# A helical minibinder against Fusobacterium 8-oxo-dGTP diphosphatase

The starting design was a 79-residue minibinder that laid two helices and their connecting loop against 8-oxo-dGTP diphosphatase from Fusobacterium. All structures and binding outcomes here were computed predictions, and none was measured in an assay.

Target sequence: MKKHLQVVGAMLVNKEGRILSTLRPLGKKLGNYWEFPGGKVEPGETKEEAVVREILEELDCHIEVEKEVGENTLDYGDVIITLTVFQCRMKDEVTVKEHDAFVWIKPENLLSLVWAPVDIPILEKIVEEKKGE

Starting binder sequence: GPEELFIRIMDSIRRLIKAKELSVAKVLFRALMKEALKYPDLGKKYAKEVREIIKALRDEGVDLSDIGPEEVLEYVLSQ

Computed backbone of the complex, before any changes:
């Protein structure tokens, strides 16, 4: 039976209206692709609990989950991944240094990055919604 | 594979320069240089394109001295 992983990501927006994207580390599946910060849902967690835990771990930032932005499922051949992305409010500031694996990017420019395939339909939805503003 | 990703990162940098997302373009350029060090064959193969990107970034006023792209290219081409 092929594994089916539940993965969560956070859409974090700073005061300039830019969205945080992270670069997958070398040695992980799909290394060197950009993605929303987040990670796998662990046994006994809700998706909301998982995204709060992952952002605290990765960014030392407490967040409040506001709403689900989108969800996508992709079969990578050896694993099926369902990614759920939440819009979240940051309770602490995150500082991203230039040489870290994070960028803050304008929503209209999100697709200029090379995103992990499971993220792409969710990104397209975000970009299209921003065009209507 | 690694070659497809290398090409996509270069294309992404070009799009980001055009969009005037210069800080983001520099972050991706640093990642591109790390990939070139990891895969010297790709750095060799696309050395011309990498030099074009260096010029484009510098033309926009981006300081690349902390990355040292000429040192990276010299190492890669010597492999």
């Amino acid at each position: 039976m092929k594994k089916h992983l539940q993965v969560v990501g956070a859409m974090l927006v700073n005061k300039e209206g830019r969205i945080l994207s992270t670069l997958r580390p070398l040695g992980k599946k799909l290394g060197n692709y950009w993605e929303f910060p987040g990670g796998k849902v662990e046994p006994g967690e809700t998706k909301e609990e998982a995204v709060v835990r992952e952002i605290l771990e990765e960014l030392d930032c407490h967040i409040e989950v506001e709403k689900e932005v989108g969800e996508n499922t992709l079969d990578y051949g050896d694993v099926i991944i369902t990614l759920t992305v939440f819009q979240c409010r940051m309770k602490d500031e995150v500082t991203v240094k230039e040489h870290d694996a994070f960028v803050w990017i304008k929503p209209e420019n999100l697709l200029s990055l090379v995103w992990a395939p499971v993220d792409i339909p969710i990104l397209e939805k975000i970009v299209e919604e921003k065009k209507g503003e | 594979g690694p070659e497809e990703l290398f090409i996509r990162i270069m294309d992404s940098i070009r799009r980001l320069i055009k969009a005037k997302e210069l800080s983001v373009a520099k972050v991706l350029f640093r990642a591109l240089m790390k990939e070139a060090l990891k895969y010297p064959d790709l750095g060799k193969k696309y050395a011309k394109e990498v030099r074009e990107i260096i010029k484009a970034l510098r033309d926009e006023g981006v300081d690349l001295s902390d990355i040292g792209p000429e040192e990276v290219l010299e190492y890669v081409l010597s492999q």

On binder helix 1, L5 rested against target N32 and Y33, and R8 against target V114. Binder S12 and R15 hydrogen-bonded to the backbone of target S112, a residue that binder R15 and L16 also packed against. In the binder's loop, E21 formed a salt bridge with target R18 and hydrogen bonds with target N109 and the K106 backbone. On helix 2, V24, V27 and L28 covered a hydrophobic patch made of target W34, V103, I105 and L113, while binder E35 hydrogen-bonded to target N32.

Each variant carried a swap in the binder, chosen by a script and made on the best design so far, called the reference.

## The binder's loop and its flanking helices

With E21->D, the reference remained the better predicted binder. Aspartate kept the salt bridge to target R18 and the hydrogen bond to target N109, but lost both the backbone hydrogen bond and the packing at target K106. Binder R15 and E35 also lost their hydrogen bonds. Aspartate has glutamate's charge but is one carbon shorter, which probably left it unable to reach all three partners.

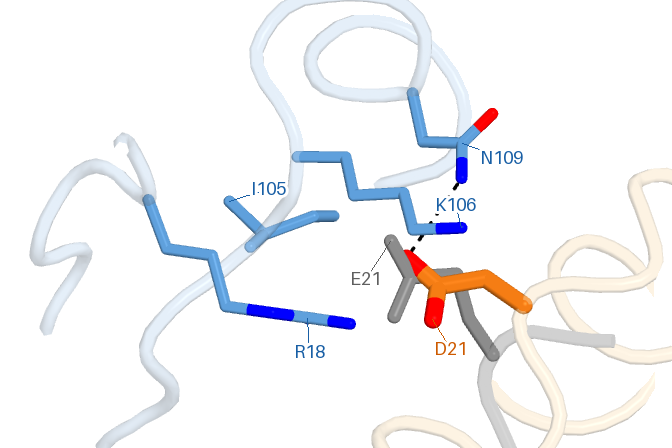
E21->D beside target R18, K106 and N109, with the old side chain in gray, the new one in orange and target residues in blue. Throughout, dashed lines are the polar contacts of just the one model drawn; the text counts only contacts that most of the models share.

The predicted effect of V27->K was much weaker binding. On helix 2, valine had sat against target W34 and V103, and lysine traded those contacts for a hydrogen bond to the backbone of target F102. Binder L16 replaced L28 against target L113, and both hydrogen bonds to the target S112 backbone disappeared. A polar contact seemed a poor substitute for nonpolar cover on these strands.

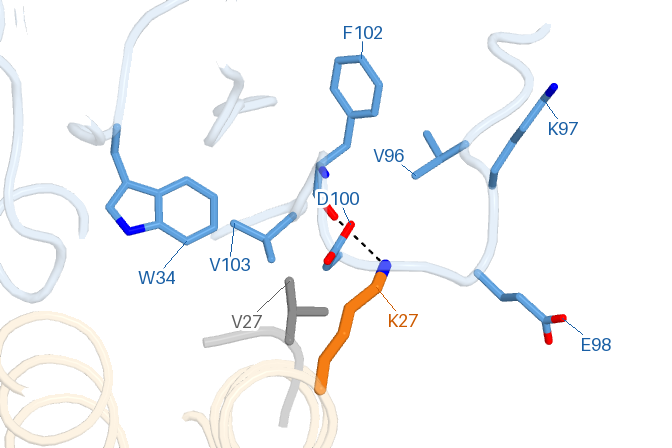
V27->K with target W34, F102 and V103.

Relative to the reference, R8->V made a far poorer binder in the prediction. Valine still touched target V114 from helix 1, but the binder shifted. Its L5 picked up target L26, while its R15 and E35 lost their hydrogen bonds and its L28 left target L113. Arginine had formed no salt bridge, so its value may have lain in a long, flexible side chain that suits a helix better than a short, beta-branched one.

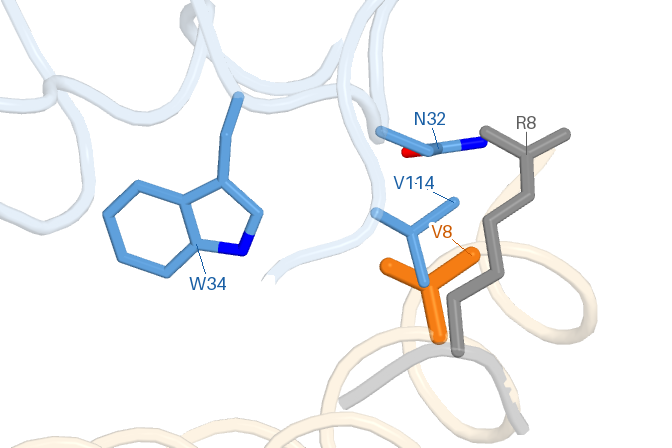
R8->V with target N32, W34 and V114, the old binder overlaid on the variant's pose.

With V24->Y in place, the reference was expected to bind far better. Valine had fitted against target V103 and I105 near the start of helix 2. The tyrosine variant could not be placed reliably on the target, leaving no new contacts to examine. The ring was plausibly too large for the space.

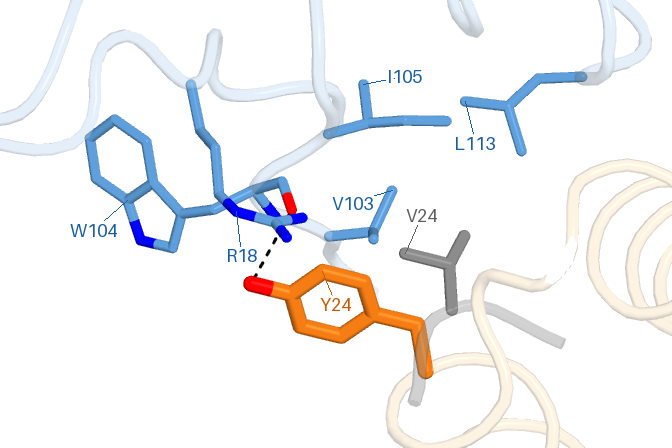
V24->Y among target V103, W104, I105 and L113.

The computed effect of E21->W was a large drop in binding strength, and no trustworthy pose emerged. Tryptophan put a bulky, neutral ring where the loop's carboxylate had engaged target R18, K106 and N109, and presumably could not stand in for that polar network.

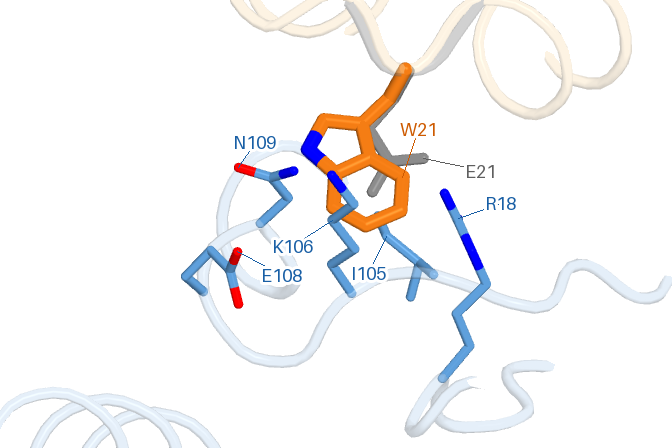
E21->W overlaid on the earlier design's pose, with target R18, K106 and N109.

## Around target L26, N32 and S112

Compared with the reference, E35->M gave a far better predicted binder. This helix 2 position gave up its hydrogen bond to target N32 and packed against L26 in a target loop, while binder I9 came into contact with target N32. A flexible, nonpolar side chain probably suited the leucine better than a carboxylate, which is costly to draw out of water. The variant became the reference, and M35 was carried forward.

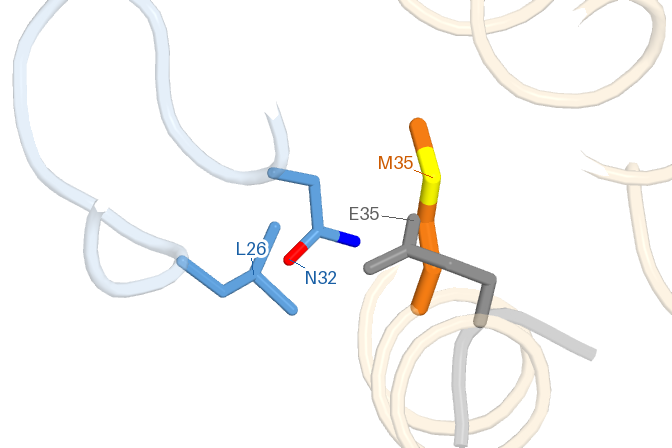
E35->M with target L26 and N32.

When S12->W was made, the new reference stayed far ahead in predicted binding. The small serine on helix 1 had hydrogen-bonded to the backbone of target S112, whereas the tryptophan variant had no dependable placement. So close an approach to the target's main chain likely left no room for an indole ring.

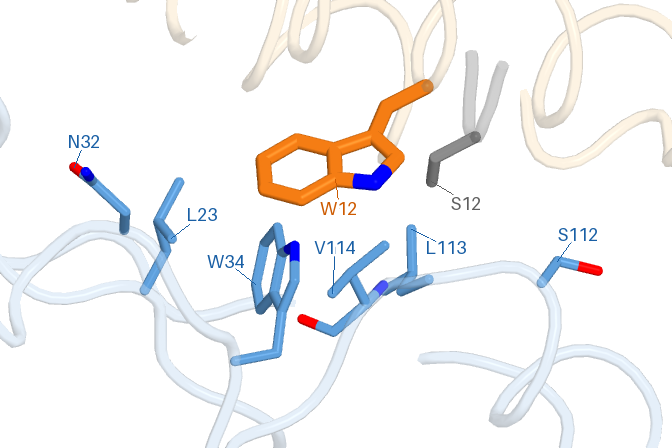
S12->W with target W34, S112, L113 and V114.

The expected effect of L5->Q was binding neither stronger nor weaker. Leucine's packing against target N32 and Y33 gave way to hydrogen bonds from glutamine to the backbones of target G31 and N32. This end of helix 1 apparently accepted either kind of contact about equally. The reference kept L5.

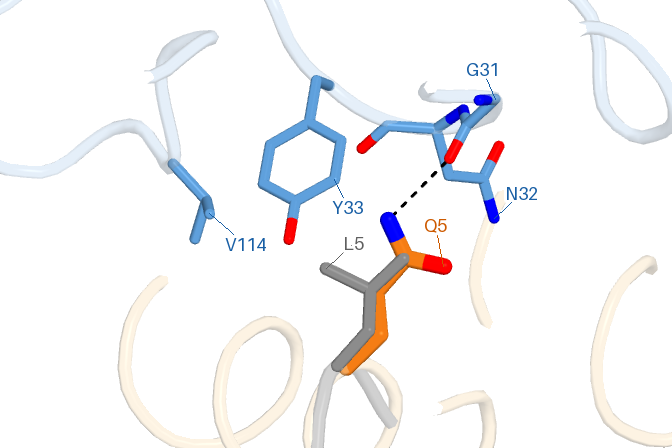
L5->Q with target G31, N32 and Y33.

Against the reference, K34->T produced a roughly equivalent binder in the prediction. Lysine and threonine both only grazed target L26 from helix 2, which suggested that the position contributed little. Binder L5 lost its contact with target N32 at no evident cost. The swap was not kept.

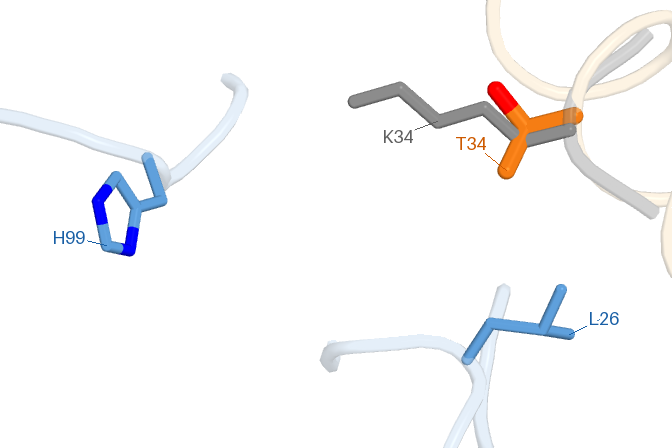
K34->T with target L26 and H99.

## Facing target N109 and S112

With L16->P, the reference was by far the better modelled binder. Leucine had leaned on target S112, but proline only brushed target S112 and L113, and the binder moved. Its L5 left target N32 and Y33, and its R8 switched from target V114 to Y33. Binder E21 and V24 gained contacts with target I105 and W34, respectively. Proline lacks the backbone NH that helical hydrogen bonding needs, so it may have distorted helix 1.

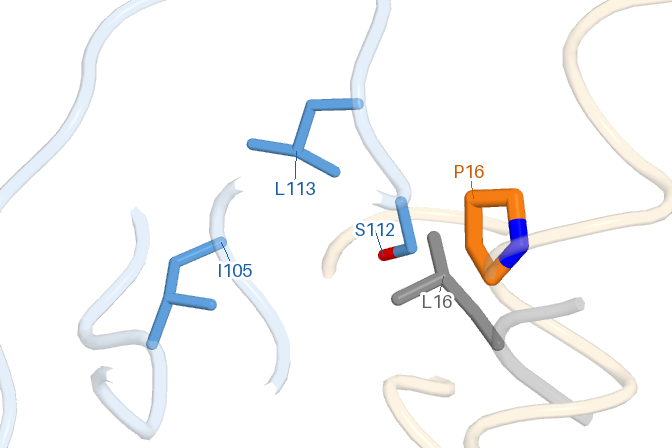
L16->P with target I105, S112 and L113.

The predicted effect of E21->W, now made alongside M35, was again much weaker binding. Glutamate's links to target R18, K106 and N109 were removed, and once more the complex had no reliable arrangement. The gain on helix 2 evidently could not cover for this change in the loop.

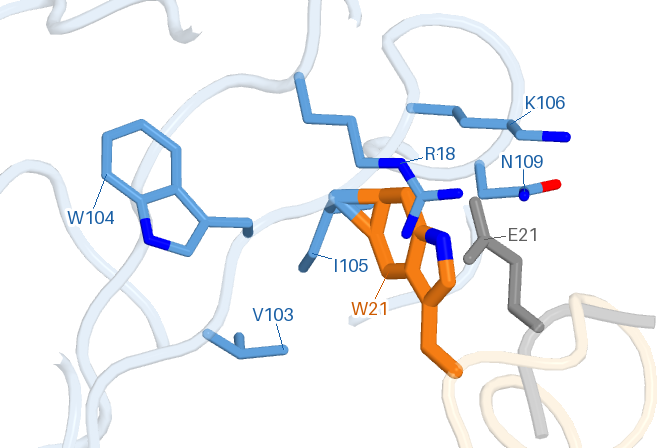
E21->W with target R18, I105, K106 and N109.

Relative to the reference, S12->T made a much poorer predicted binder. Threonine kept the hydrogen bond to the target S112 backbone and added packing against target L113. Binder K26 gained a salt bridge with target E98, and binder R30 a hydrogen bond with target H99. However, binder L5, L16 and E21 lost their packing on target N32, S112 and N109, respectively. These mixed changes did not clearly explain so large a drop. Taken with the tryptophan result, they suggested a site so tight that even an added methyl group disturbed the fit.

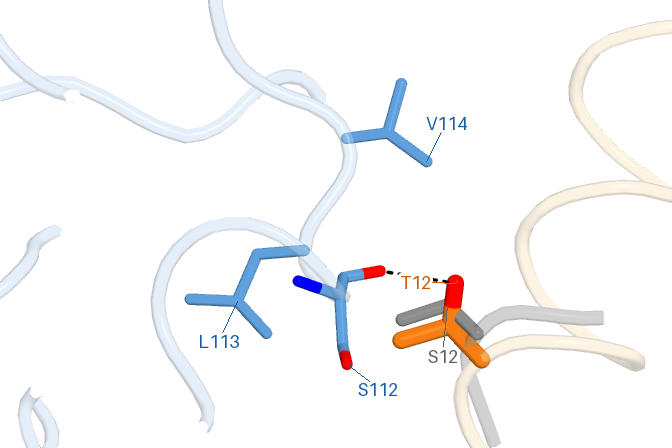
S12->T with target S112, L113 and V114.

With A19->M, the reference was about matched in computed binding. Alanine, late in helix 1, had scarcely reached target N109. Methionine packed against it, while binder L5 lost contact with target N32. There seemed to be room for a longer side chain, but little to gain from laying a nonpolar group on a polar one. A19 stayed.

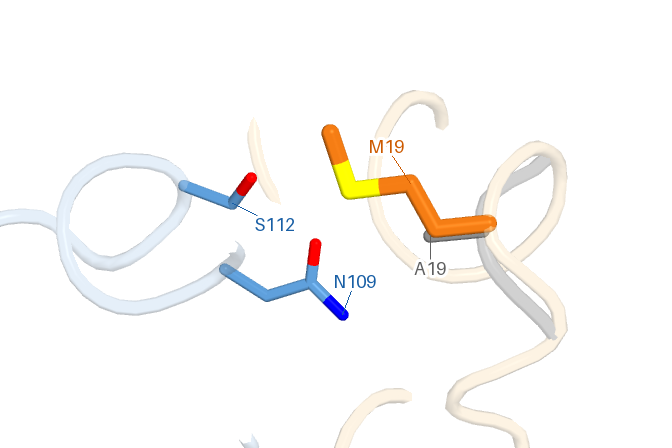
A19->M with target N109 and S112.

## Helix 1, the loop and the start of helix 2

The modelled effect of R8->I was far weaker binding. Isoleucine packed against target N32 instead of V114, and the binder settled differently. Its S12 hydrogen-bonded to target W34 in place of the S112 backbone, its L5 traded target Y33 for L23, its I9 left target N32, and its L28 gained target V103. As with valine, a shorter, beta-branched residue seemed unable to hold helix 1 in its original position.

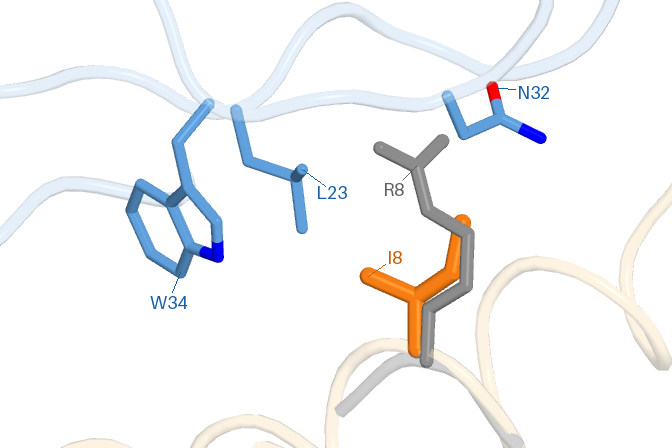
R8->I with target L23, N32 and W34, the old binder overlaid on the variant's pose.

Next to the reference, E21->N was predicted to be a far poorer binder. Asparagine lost the salt bridge and hydrogen bonds of glutamate and only skimmed target I105 and N109. Binder V24 also came off target I105. Aspartate, of similar size, had kept the bridge to target R18 and cost less on the earlier reference, so negative charge appeared to matter most here, with length adding to it.

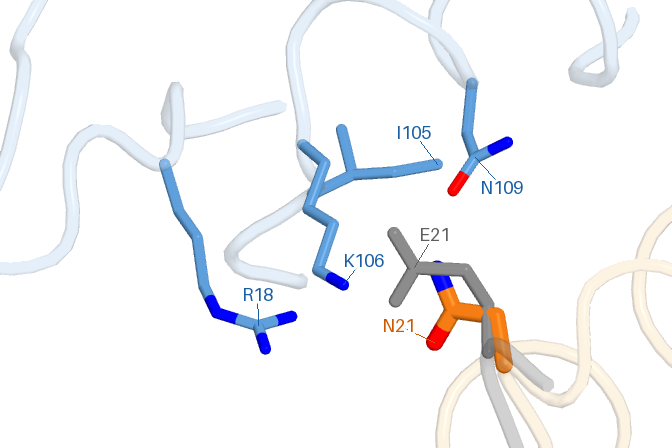
E21->N with target R18, I105, K106 and N109.

When V24->M was made, the reference remained much the stronger predicted binder. Valine's fit against target V103 and I105 gave way to a complex with no credible pose. Methionine is nonpolar and flexible, yet it fared like tyrosine, implying that this position needed a compact shape as well as hydrophobicity.

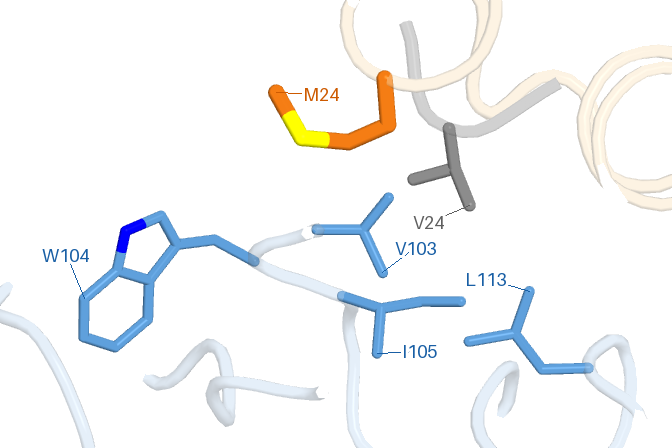
V24->M with target V103, W104, I105 and L113.

The predicted effect of I9->Q was stronger binding. Isoleucine on helix 1 had simply rested against target N32. Glutamine hydrogen-bonded to that residue's backbone and packed against target V114, although binder V27 lost contact with target W34. The amide probably satisfied an exposed backbone group while letting the side chain touch two target loops. The swap was kept, and this variant became the reference.

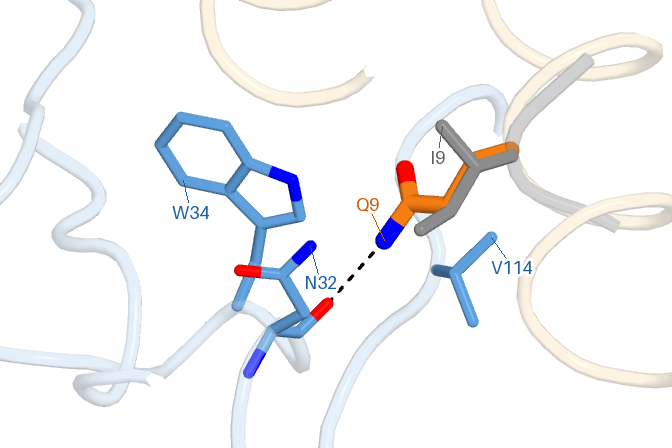
I9->Q with target N32, W34 and V114.

## The whole interface

The best design overall was I9->Q/E35->M, which was predicted to bind far better than the starting design.

Final binder sequence: GPEELFIRQMDSIRRLIKAKELSVAKVLFRALMKMALKYPDLGKKYAKEVREIIKALRDEGVDLSDIGPEEVLEYVLSQ

Its interface was modelled with confidence and retained most of the original contacts, joined by those of Q9. In this structure binder K38, rather than M35, packed against target L26, so the direct methionine contact may not have been the whole reason for that swap's benefit.

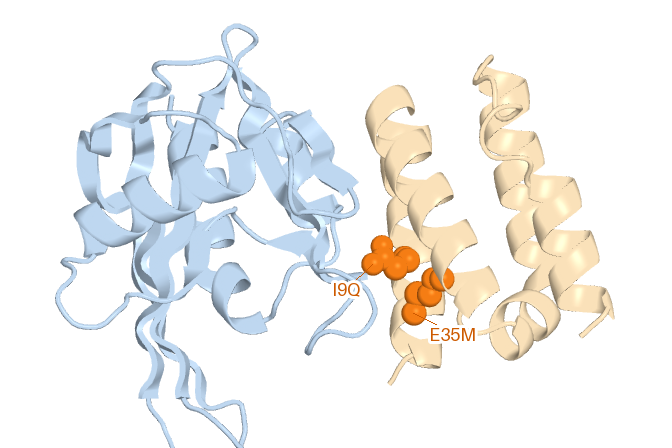
The final complex, with the target in pale blue, the binder in pale orange and the side chains that differ from the start, Q9 and M35, as orange spheres.

## What this target wants from a binder

The predictions favored a closely fitted hydrophobic patch with polar anchors beside it. Binder V24, V27 and L28 covered target V103, I105, W34 and L113, with compact valine preferred at 24 and 27, while L28 was never varied. Binder position 21 did best with glutamate, which had both the charge for target R18 and the reach for target K106 and N109. Helix 1 did best with a long arginine at 8 against target V114, a small serine at 12 against the target S112 backbone, and leucine at 16.

The predicted gains came near target L26 and N32, from nonpolar methionine in place of glutamate at binder position 35 and a backbone-binding glutamine at 9. Binder positions 5, 19 and 34 each tolerated the one swap tried. The predictions argued against larger side chains at 12 or 24, lysine at 27, a shorter or neutral residue at 21, beta-branched residues at 8 and proline at 16.